# Nanobody design against the QdtA cupin domain protein

The target was a sugar 3,4-ketoisomerase QdtA cupin domain-containing protein from Bacteroidota.

Target sequence: MSQLLLLDSYSSDTGDLTVFEKIFPEHIKRVCFIQGDDNITYGGYRHKSTKLALVCLSGNCRVNCKNTSVQEEFVLDSAQKCLLLYPEDWFFIDSFSNDAKLLIIANQPYSNEELVHEPC

Starting nanobody, numbered sequentially along the chain: EVQLVESGGGLVKPGGSLRLSCAASGFTFSETIMAWFRQAPGKEREFVSAISNFGIILYVDSVKGRFTISRDNAKNSLYLQMNSLRAEDTAVYYCAANIRIDDYGLFETYWGQGTLVTVSS

Backbone model:
Amino acid sequence: MSQLLLLDSYSSDTGDLTVFEKIFPEHIKRVCFIQGDDNITYGGYRHKSTKLALVCLSGNCRVNCKNTSVQEEFVLDSAQKCLLLYPEDWFFIDSFSNDAKLLIIANQPYSNEELVHEPC
Amino acid sequence: EVQLVESGGGLVKPGGSLRLSCAASGFTFSETIMAWFRQAPGKEREFVSAISNFGIILYVDSVKGRFTISRDNAKNSLYLQMNSLRAEDTAVYYCAANIRIDDYGLFETYWGQGTLVTVSS
Repeated sequence: MSQLLLLDSYSSDTGDLTVFEKIFPEHIKRVCFIQGDDNITYGGYRHKSTKLALVCLSGNCRVNCKNTSVQEEFVLDSAQKCLLLYPEDWFFIDSFSNDAKLLIIANQPYSNEELVHEPC
Repeated sequence: EVQLVESGGGLVKPGGSLRLSCAASGFTFSETIMAWFRQAPGKEREFVSAISNFGIILYVDSVKGRFTISRDNAKNSLYLQMNSLRAEDTAVYYCAANIRIDDYGLFETYWGQGTLVTVSS
């Protein structure tokens, strides 16, 4: 089941430090970034065993999640918001703002065999 | 060439109904995630509903229970049945097609021209 977390953040008048630490019990194996706008969407699948963590570093985007029990939507509009997606979570990300930069952190390298396009 | 043509917009009183249609061509419709978005005057375009090629259906909370998305793959058509319309539903409604551009899960979104829905006394 997807889970929205607030990352530890340390703020000052001149800047913020936001920390991704102790979020995965496993090693981080892949990091990628999407810089997009409202002409880009991402996802449309779930994973067999991969976990994802999503952090929108600037701007905002919308994450649609569905599993066997629940449909949820999340707006990632702060770099403190970290959305965990588990293997059962089918997801679809849209509505990237023009300044959106979406950080994607995974506990497995990319593999086409991990992708499942059908719902649970 | 991707083409999306919306129709079915118009003026309706609060509580009324409209059915929007989107005729699609230039891509494999049955393999595409289709969506409706809307844009009210002076606001950003916002998500309304999506339907995946595998039957996953999503709605924004404000339209759940009032709007119904559907698709007919044989006719390459997307539909939005809008019931119990409210003044805040007034917007230009856009059909969107999300067409895969790589193996990593990225899609390019193509937009129709839009159809205006006005909910007013």

All structures and outcomes described here were computed, and none was measured in an assay.

## Around target Thr41 and Phe92

The first design carried N98D in the binder's CDR3, and its predicted affinity sank below that of the starting nanobody. Binder Asn98 had donated or accepted a hydrogen bond with target Thr41 while resting against both Thr41 and Phe92. Aspartate kept the bond and the contact with Thr41 but lost Phe92. Elsewhere, binder Thr109 gained a hydrogen bond to target Thr41, and binder Leu106 came away from target Ile34. Since Asn and Asp are nearly the same shape, the likely cost was placing a charge beside an aromatic surface. The starting nanobody remained the incumbent, the best design so far.

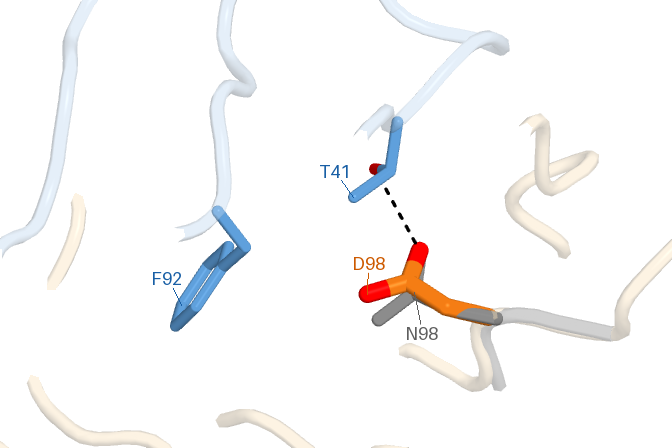
N98D beside target Thr41 and Phe92, with the old side chain in gray, the new one in orange and target residues in blue. The close-ups each come from a single predicted structure, whose polar contacts are dashed; the text goes by what most predictions agree on, which may be fewer bonds.

Next came I33D, in CDR1. The verdict was a large loss in predicted binding. Binder Ile33 had lain against the ring of target Phe92, whereas the aspartate design could not be placed reliably on the target, leaving no new contacts to examine. A carboxylate is costly to strip of water and offers little nonpolar surface, so it was probably a poor partner for that ring. Ile33 was kept.

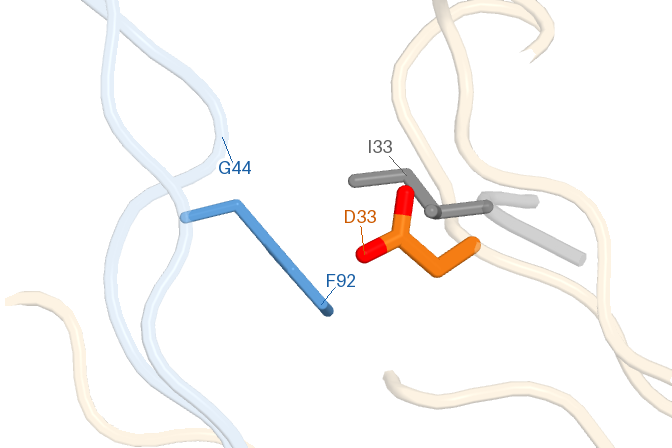
I33D, shown with target Gly44 and Phe92.

## The CDR2 face and the CDR3 loop

For L58H/G105W/L106E, with one replacement in CDR2 and two in CDR3, predicted affinity was far lower than the incumbent's. Binder Leu58 had touched target Asn64, Gln71 and Trp90. Binder Gly105 had formed a backbone hydrogen bond with target Gly43, and binder Leu106 had nestled against target Ile34 and Tyr42. No dependable complex emerged for the new design. Tryptophan may have crowded a close backbone approach, and glutamate may have brought charge into a nonpolar site, but the three effects could not be separated. None of the replacements was carried forward.

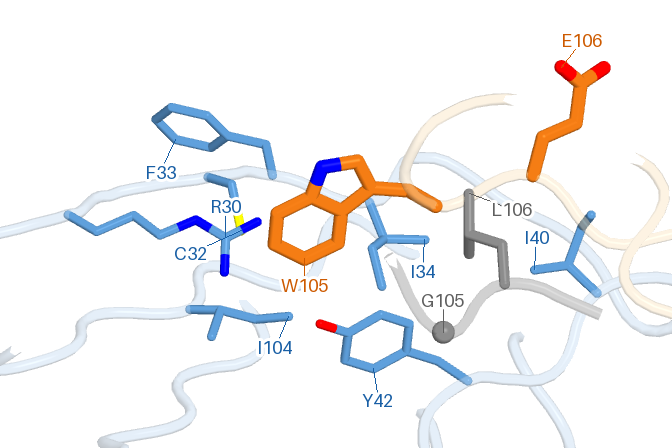
G105W and L106E overlaid on the earlier design's pose, among target residues including Arg30, Ile34, Ile40 and Tyr42.

The modelled interface for L58F, a single replacement in CDR2, was better than that of the incumbent. Phenylalanine preserved leucine's contacts with target Asn64, Gln71 and Trp90 and also reached Cys65 and Glu73. The broader, flatter side chain seemed to cover these target strands more fully.

Its neighbors gained too: binder Phe54 met target Pro119, the backbone of binder Ile57 hydrogen-bonded to target Gln71, and binder Lys64 formed a salt bridge with target Glu73. Binder Leu106 lost its contact with target Ile34, as it had with N98D, so that loss alone evidently did not decide an outcome. The L58F design became the incumbent.

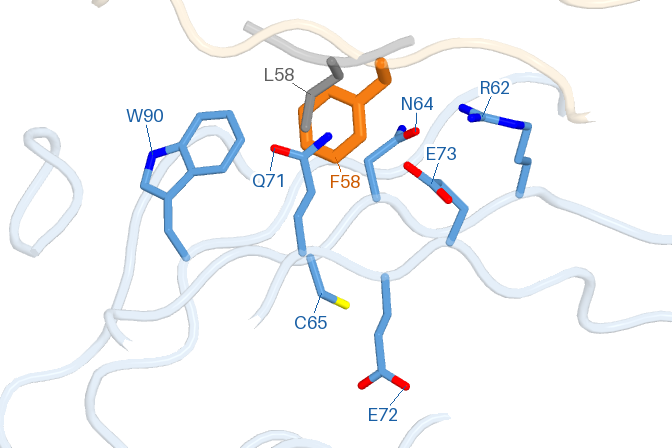
L58F, shown with target residues including Asn64, Cys65, Gln71, Glu73 and Trp90.

With F58L/N98V/D103S introduced across CDR2 and CDR3, the binder's computed affinity fell sharply. The restored Leu58 gave up target Cys65 and Glu73, although it now touched Lys66 and Phe92, and several nearby CDR2 contacts disappeared. Binder Val98 still leaned on target Thr41 but had no polar side chain to bond with it, and it missed Phe92. Binder Ser103 retained the backbone hydrogen bond to target Tyr110. Undoing L58F plausibly explained part of the drop and Val98 may have added to it, though their shares were unknown. The incumbent stood.

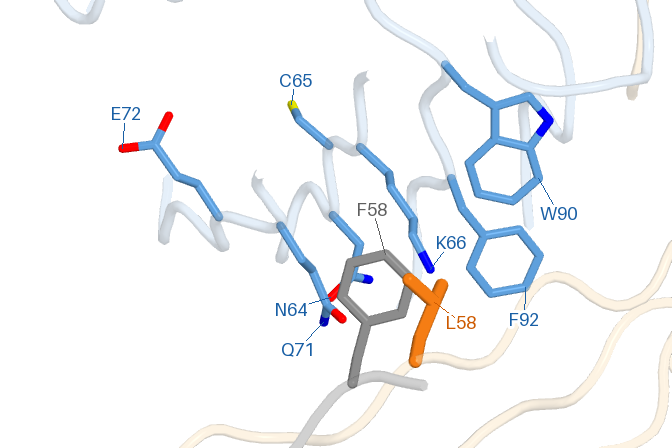
F58L, shown with target residues including Asn64, Lys66, Gln71, Trp90 and Phe92.

F58T/Y59K/N98V, in the same two loops, was predicted to be strongly unfavorable for binding. The design had no trustworthy placement, so only the old contacts offered clues. Threonine was probably too small to span the surface that binder Phe58 had covered, and valine again removed the amide of binder Asn98. Binder Tyr59 had only grazed target Arg62 and Glu73, and with both charges nearby, the effect of a lysine was hard to infer. All three replacements were dropped.

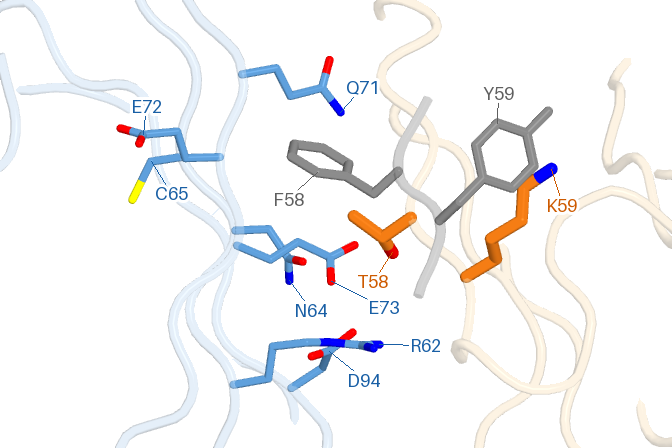
F58T and Y59K, shown with target residues including Arg62, Asn64, Gln71 and Glu73.

The R100E design reversed a charge in CDR3, and its expected affinity stayed about level with the incumbent's. Binder Arg100 had hydrogen-bonded to target His117, while glutamate found no lasting partner. The backbone bond from binder Tyr104 to target Tyr42 also vanished. The contacts did not explain why these losses cost so little, although a hydrogen bond exposed to water often contributes little net energy. With nothing gained, Arg100 stayed.

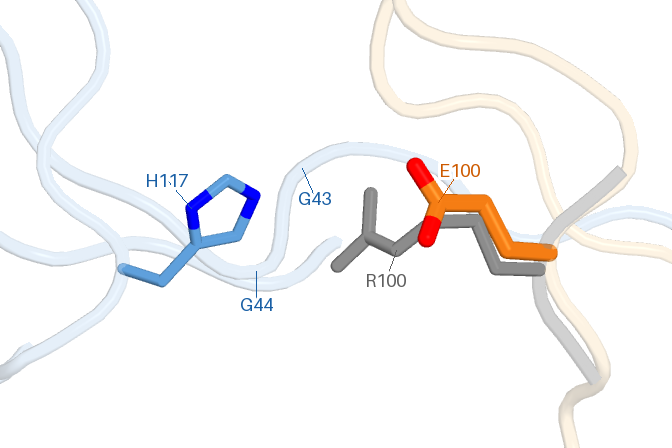
R100E, shown with target Gly43, Gly44 and His117.

Further along CDR3 came G105S. The verdict was a loss in predicted affinity. Serine kept glycine's backbone bond with target Gly43, pressed against target Tyr42, Gly43 and Tyr45, and added a hydrogen bond to Tyr45. Binder Tyr104 lost its backbone bond to target Tyr42, but R100E had lost the same bond without a clear penalty. The contacts therefore did not account for the result. Possibly the loop needed glycine's small size or backbone freedom, and the added contacts reflected crowding. Gly105 was retained.

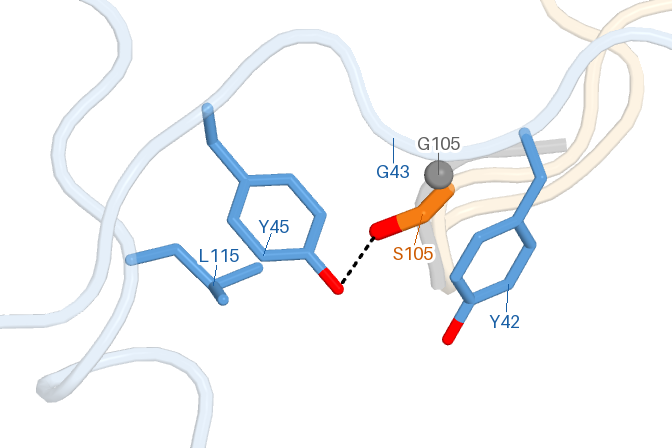
G105S, shown with target Tyr42, Gly43, Tyr45 and Leu115.

For F58R, back in CDR2, modelled affinity was much lower than the incumbent's. The ring of binder Phe58 had spread across target Asn64, Cys65, Gln71, Glu73 and Trp90, and with arginine no convincing bound arrangement was found. Target Glu73 might have looked like a salt-bridge partner, but target Arg62 also lay close, and a flexible, charged chain was probably a poor substitute for a nonpolar ring. This single replacement showed how sensitive the position was, and Phe58 stayed.

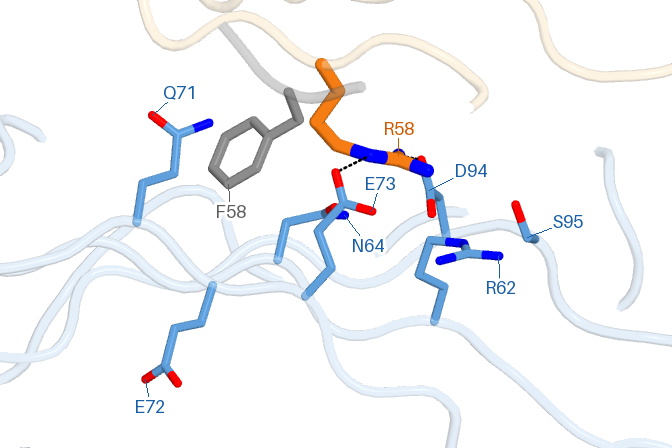
F58R, shown with target residues including Arg62, Asn64, Gln71, Glu73 and Asp94.

The computed interface for F54R/I56L/Y104D, spanning CDR2 and CDR3, was far worse than that of the incumbent. Binder Phe54 had rested on the target loop of His117, Glu118 and Pro119, and binder Ile56 on target Lys66, Trp90 and Pro119. Binder Tyr104 had lain against target Tyr110 while its backbone bonded to Tyr42 and Tyr45. The new complex was too uncertain to interpret. Exchanging two aromatic rings for charged groups may have weakened two patches at once, but no single replacement could be blamed. The incumbent was unchanged.

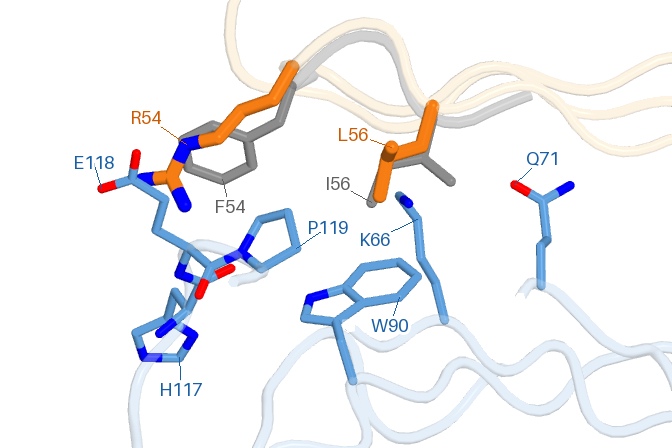
F54R and I56L overlaid on the earlier design's pose, near target Lys66, Gln71, Trp90, His117, Glu118 and Pro119.

With F58V/Y59D/Y104F introduced, again in CDR2 and CDR3, predicted affinity fell steeply. This design also lacked a reliable position on the target. Valine probably lacked the reach of binder Phe58, and an aspartate replacing binder Tyr59 could have been repelled by target Glu73. Y104F removed only a hydroxyl from the ring beside target Tyr110, but it was never tried alone, so it could not be assumed harmless. None of the three was kept.

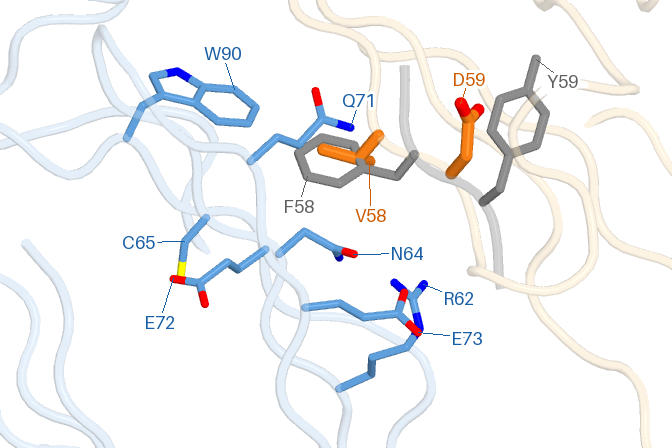
F58V and Y59D, shown with target residues including Arg62, Asn64, Gln71, Glu73 and Trp90.

## Target Asn39 to Gly43 and the His117 loop

F107Q, in CDR3, was predicted to be favorable for binding. Binder Phe107 had paired its backbone with that of target Thr41 and laid its ring against Thr41 and Phe92. Glutamine left Phe92 but kept both Thr41 interactions, adding hydrogen bonds to Thr41 and to the backbone of target Tyr42 and Gly43. Binder Asn98 meanwhile lost its bond to Thr41. An amide can both donate and accept hydrogen bonds, and here it apparently satisfied polar groups that a phenyl ring could not. F107Q joined L58F in the incumbent.

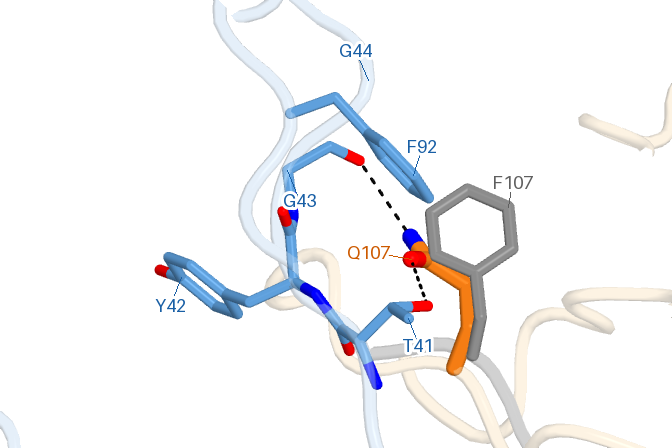
F107Q, shown with target Thr41, Tyr42, Gly43, Gly44 and Phe92.

The I33F/F54H/Q107V design altered all three CDRs, and its predicted affinity sank far below the incumbent's. No credible binding geometry was obtained. Binder Ile33 had fitted against target Trp90 and Phe92, where phenylalanine may have been too bulky. Histidine offered the target's His117 loop a smaller, more polar ring than binder Phe54, and valine could not make the side-chain hydrogen bonds of binder Gln107. Any of these could have contributed, and all were discarded.

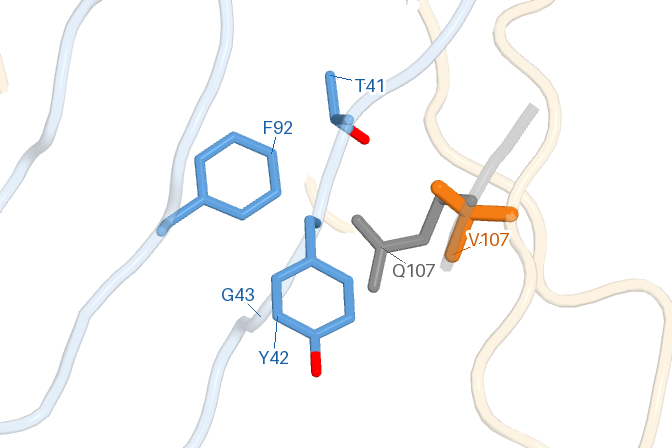
Q107V overlaid on the earlier design's pose, with target Thr41, Tyr42, Gly43 and Phe92.

Next came N53E/F54Y/T109I, with two replacements in CDR2 and one in CDR3. The verdict was a gain in predicted binding. Binder Ile109 kept threonine's backbone pairing and contact with target Asn39, added another backbone hydrogen bond to it, and extended onto target Ile40 and Thr41. Binder Tyr54 covered target His117, Glu118 and Pro119 as phenylalanine had. Binder Glu53 just brushed His117, where Asn53 had made no consistent contact.

Elsewhere, binder Asn98 regained its bond to target Thr41 and binder Arg100 settled against target His117, while the salt bridge between binder framework Arg45 and target Asp38 was lost. Isoleucine's wider nonpolar contact was the most visible candidate for the gain, but no design isolated it. All three replacements entered the incumbent.

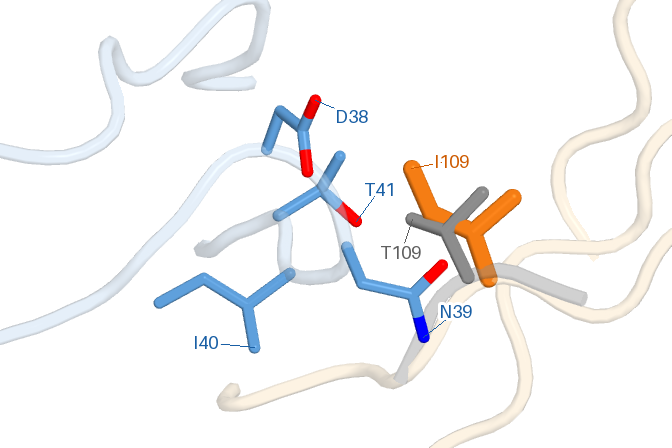
T109I, shown with target Asp38, Asn39, Ile40 and Thr41.

For Q107T, in CDR3, expected affinity was lower than the incumbent's. Threonine still hydrogen-bonded to target Thr41, but it lost glutamine's close packing there and its bond to the backbone of target Gly43. Binder Ile109 also slipped off target Ile40. Polarity alone seemed insufficient at this position, which probably also needed glutamine's length. Gln107 was kept.

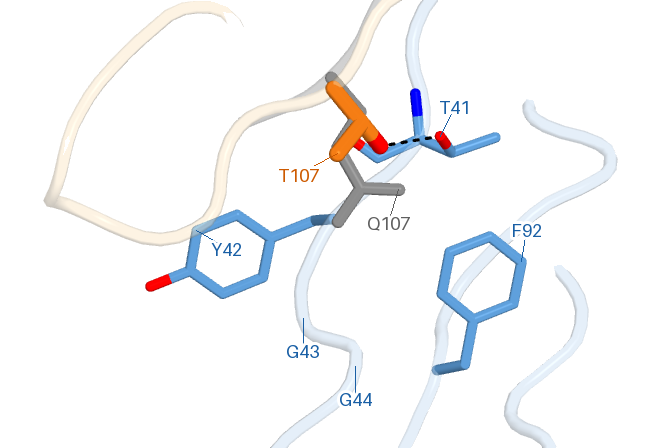
Q107T, shown with target Thr41, Tyr42, Gly43, Gly44 and Phe92.

## The whole interface

The best design overall carried N53E/F54Y/L58F/F107Q/T109I. Its predicted binding was far better than the starting nanobody's, and its interface was modelled with confidence.

Final sequence: EVQLVESGGGLVKPGGSLRLSCAASGFTFSETIMAWFRQAPGKEREFVSAISEYGIIFYVDSVKGRFTISRDNAKNSLYLQMNSLRAEDTAVYYCAANIRIDDYGLQEIYWGQGTLVTVSS

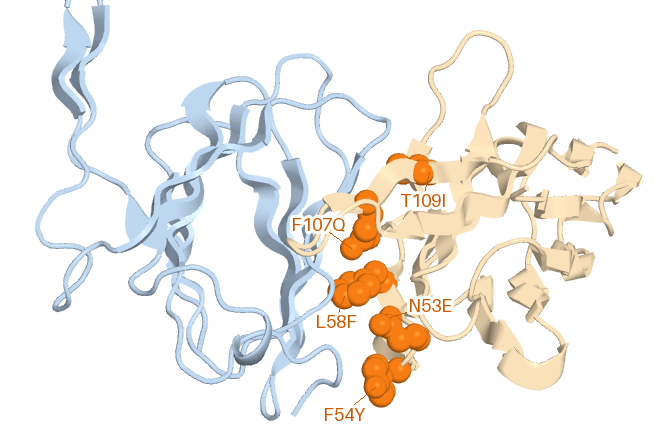
The final complex, with the target in pale blue, the binder in pale orange and the side chains that differ from the start as orange spheres.

Around target Trp90 and Phe92, the predictions favored uncharged, closely fitting binder side chains: isoleucine at 33 and 56, asparagine at 98 and, most clearly, phenylalanine at 58. Phenylalanine or tyrosine at binder position 54 covered the target loop from His117 to Pro119, although positions 54 and 56 were only changed in combinations.

Along target Asn39 to Tyr45, they favored a CDR3 held by backbone hydrogen bonds, with glycine at 105 and the long, neutral amide of glutamine at 107. Binder Tyr104, Leu106 and Ile109 supplied the surrounding packing.

The predictions argued against aspartate at binder positions 33 and 98, a smaller or charged residue at 58, even a small side chain at 105, and a shorter one at 107. Every design that put a new charge in place of a packed nonpolar residue fared far worse, whereas a charge reversal at 100 was tolerated.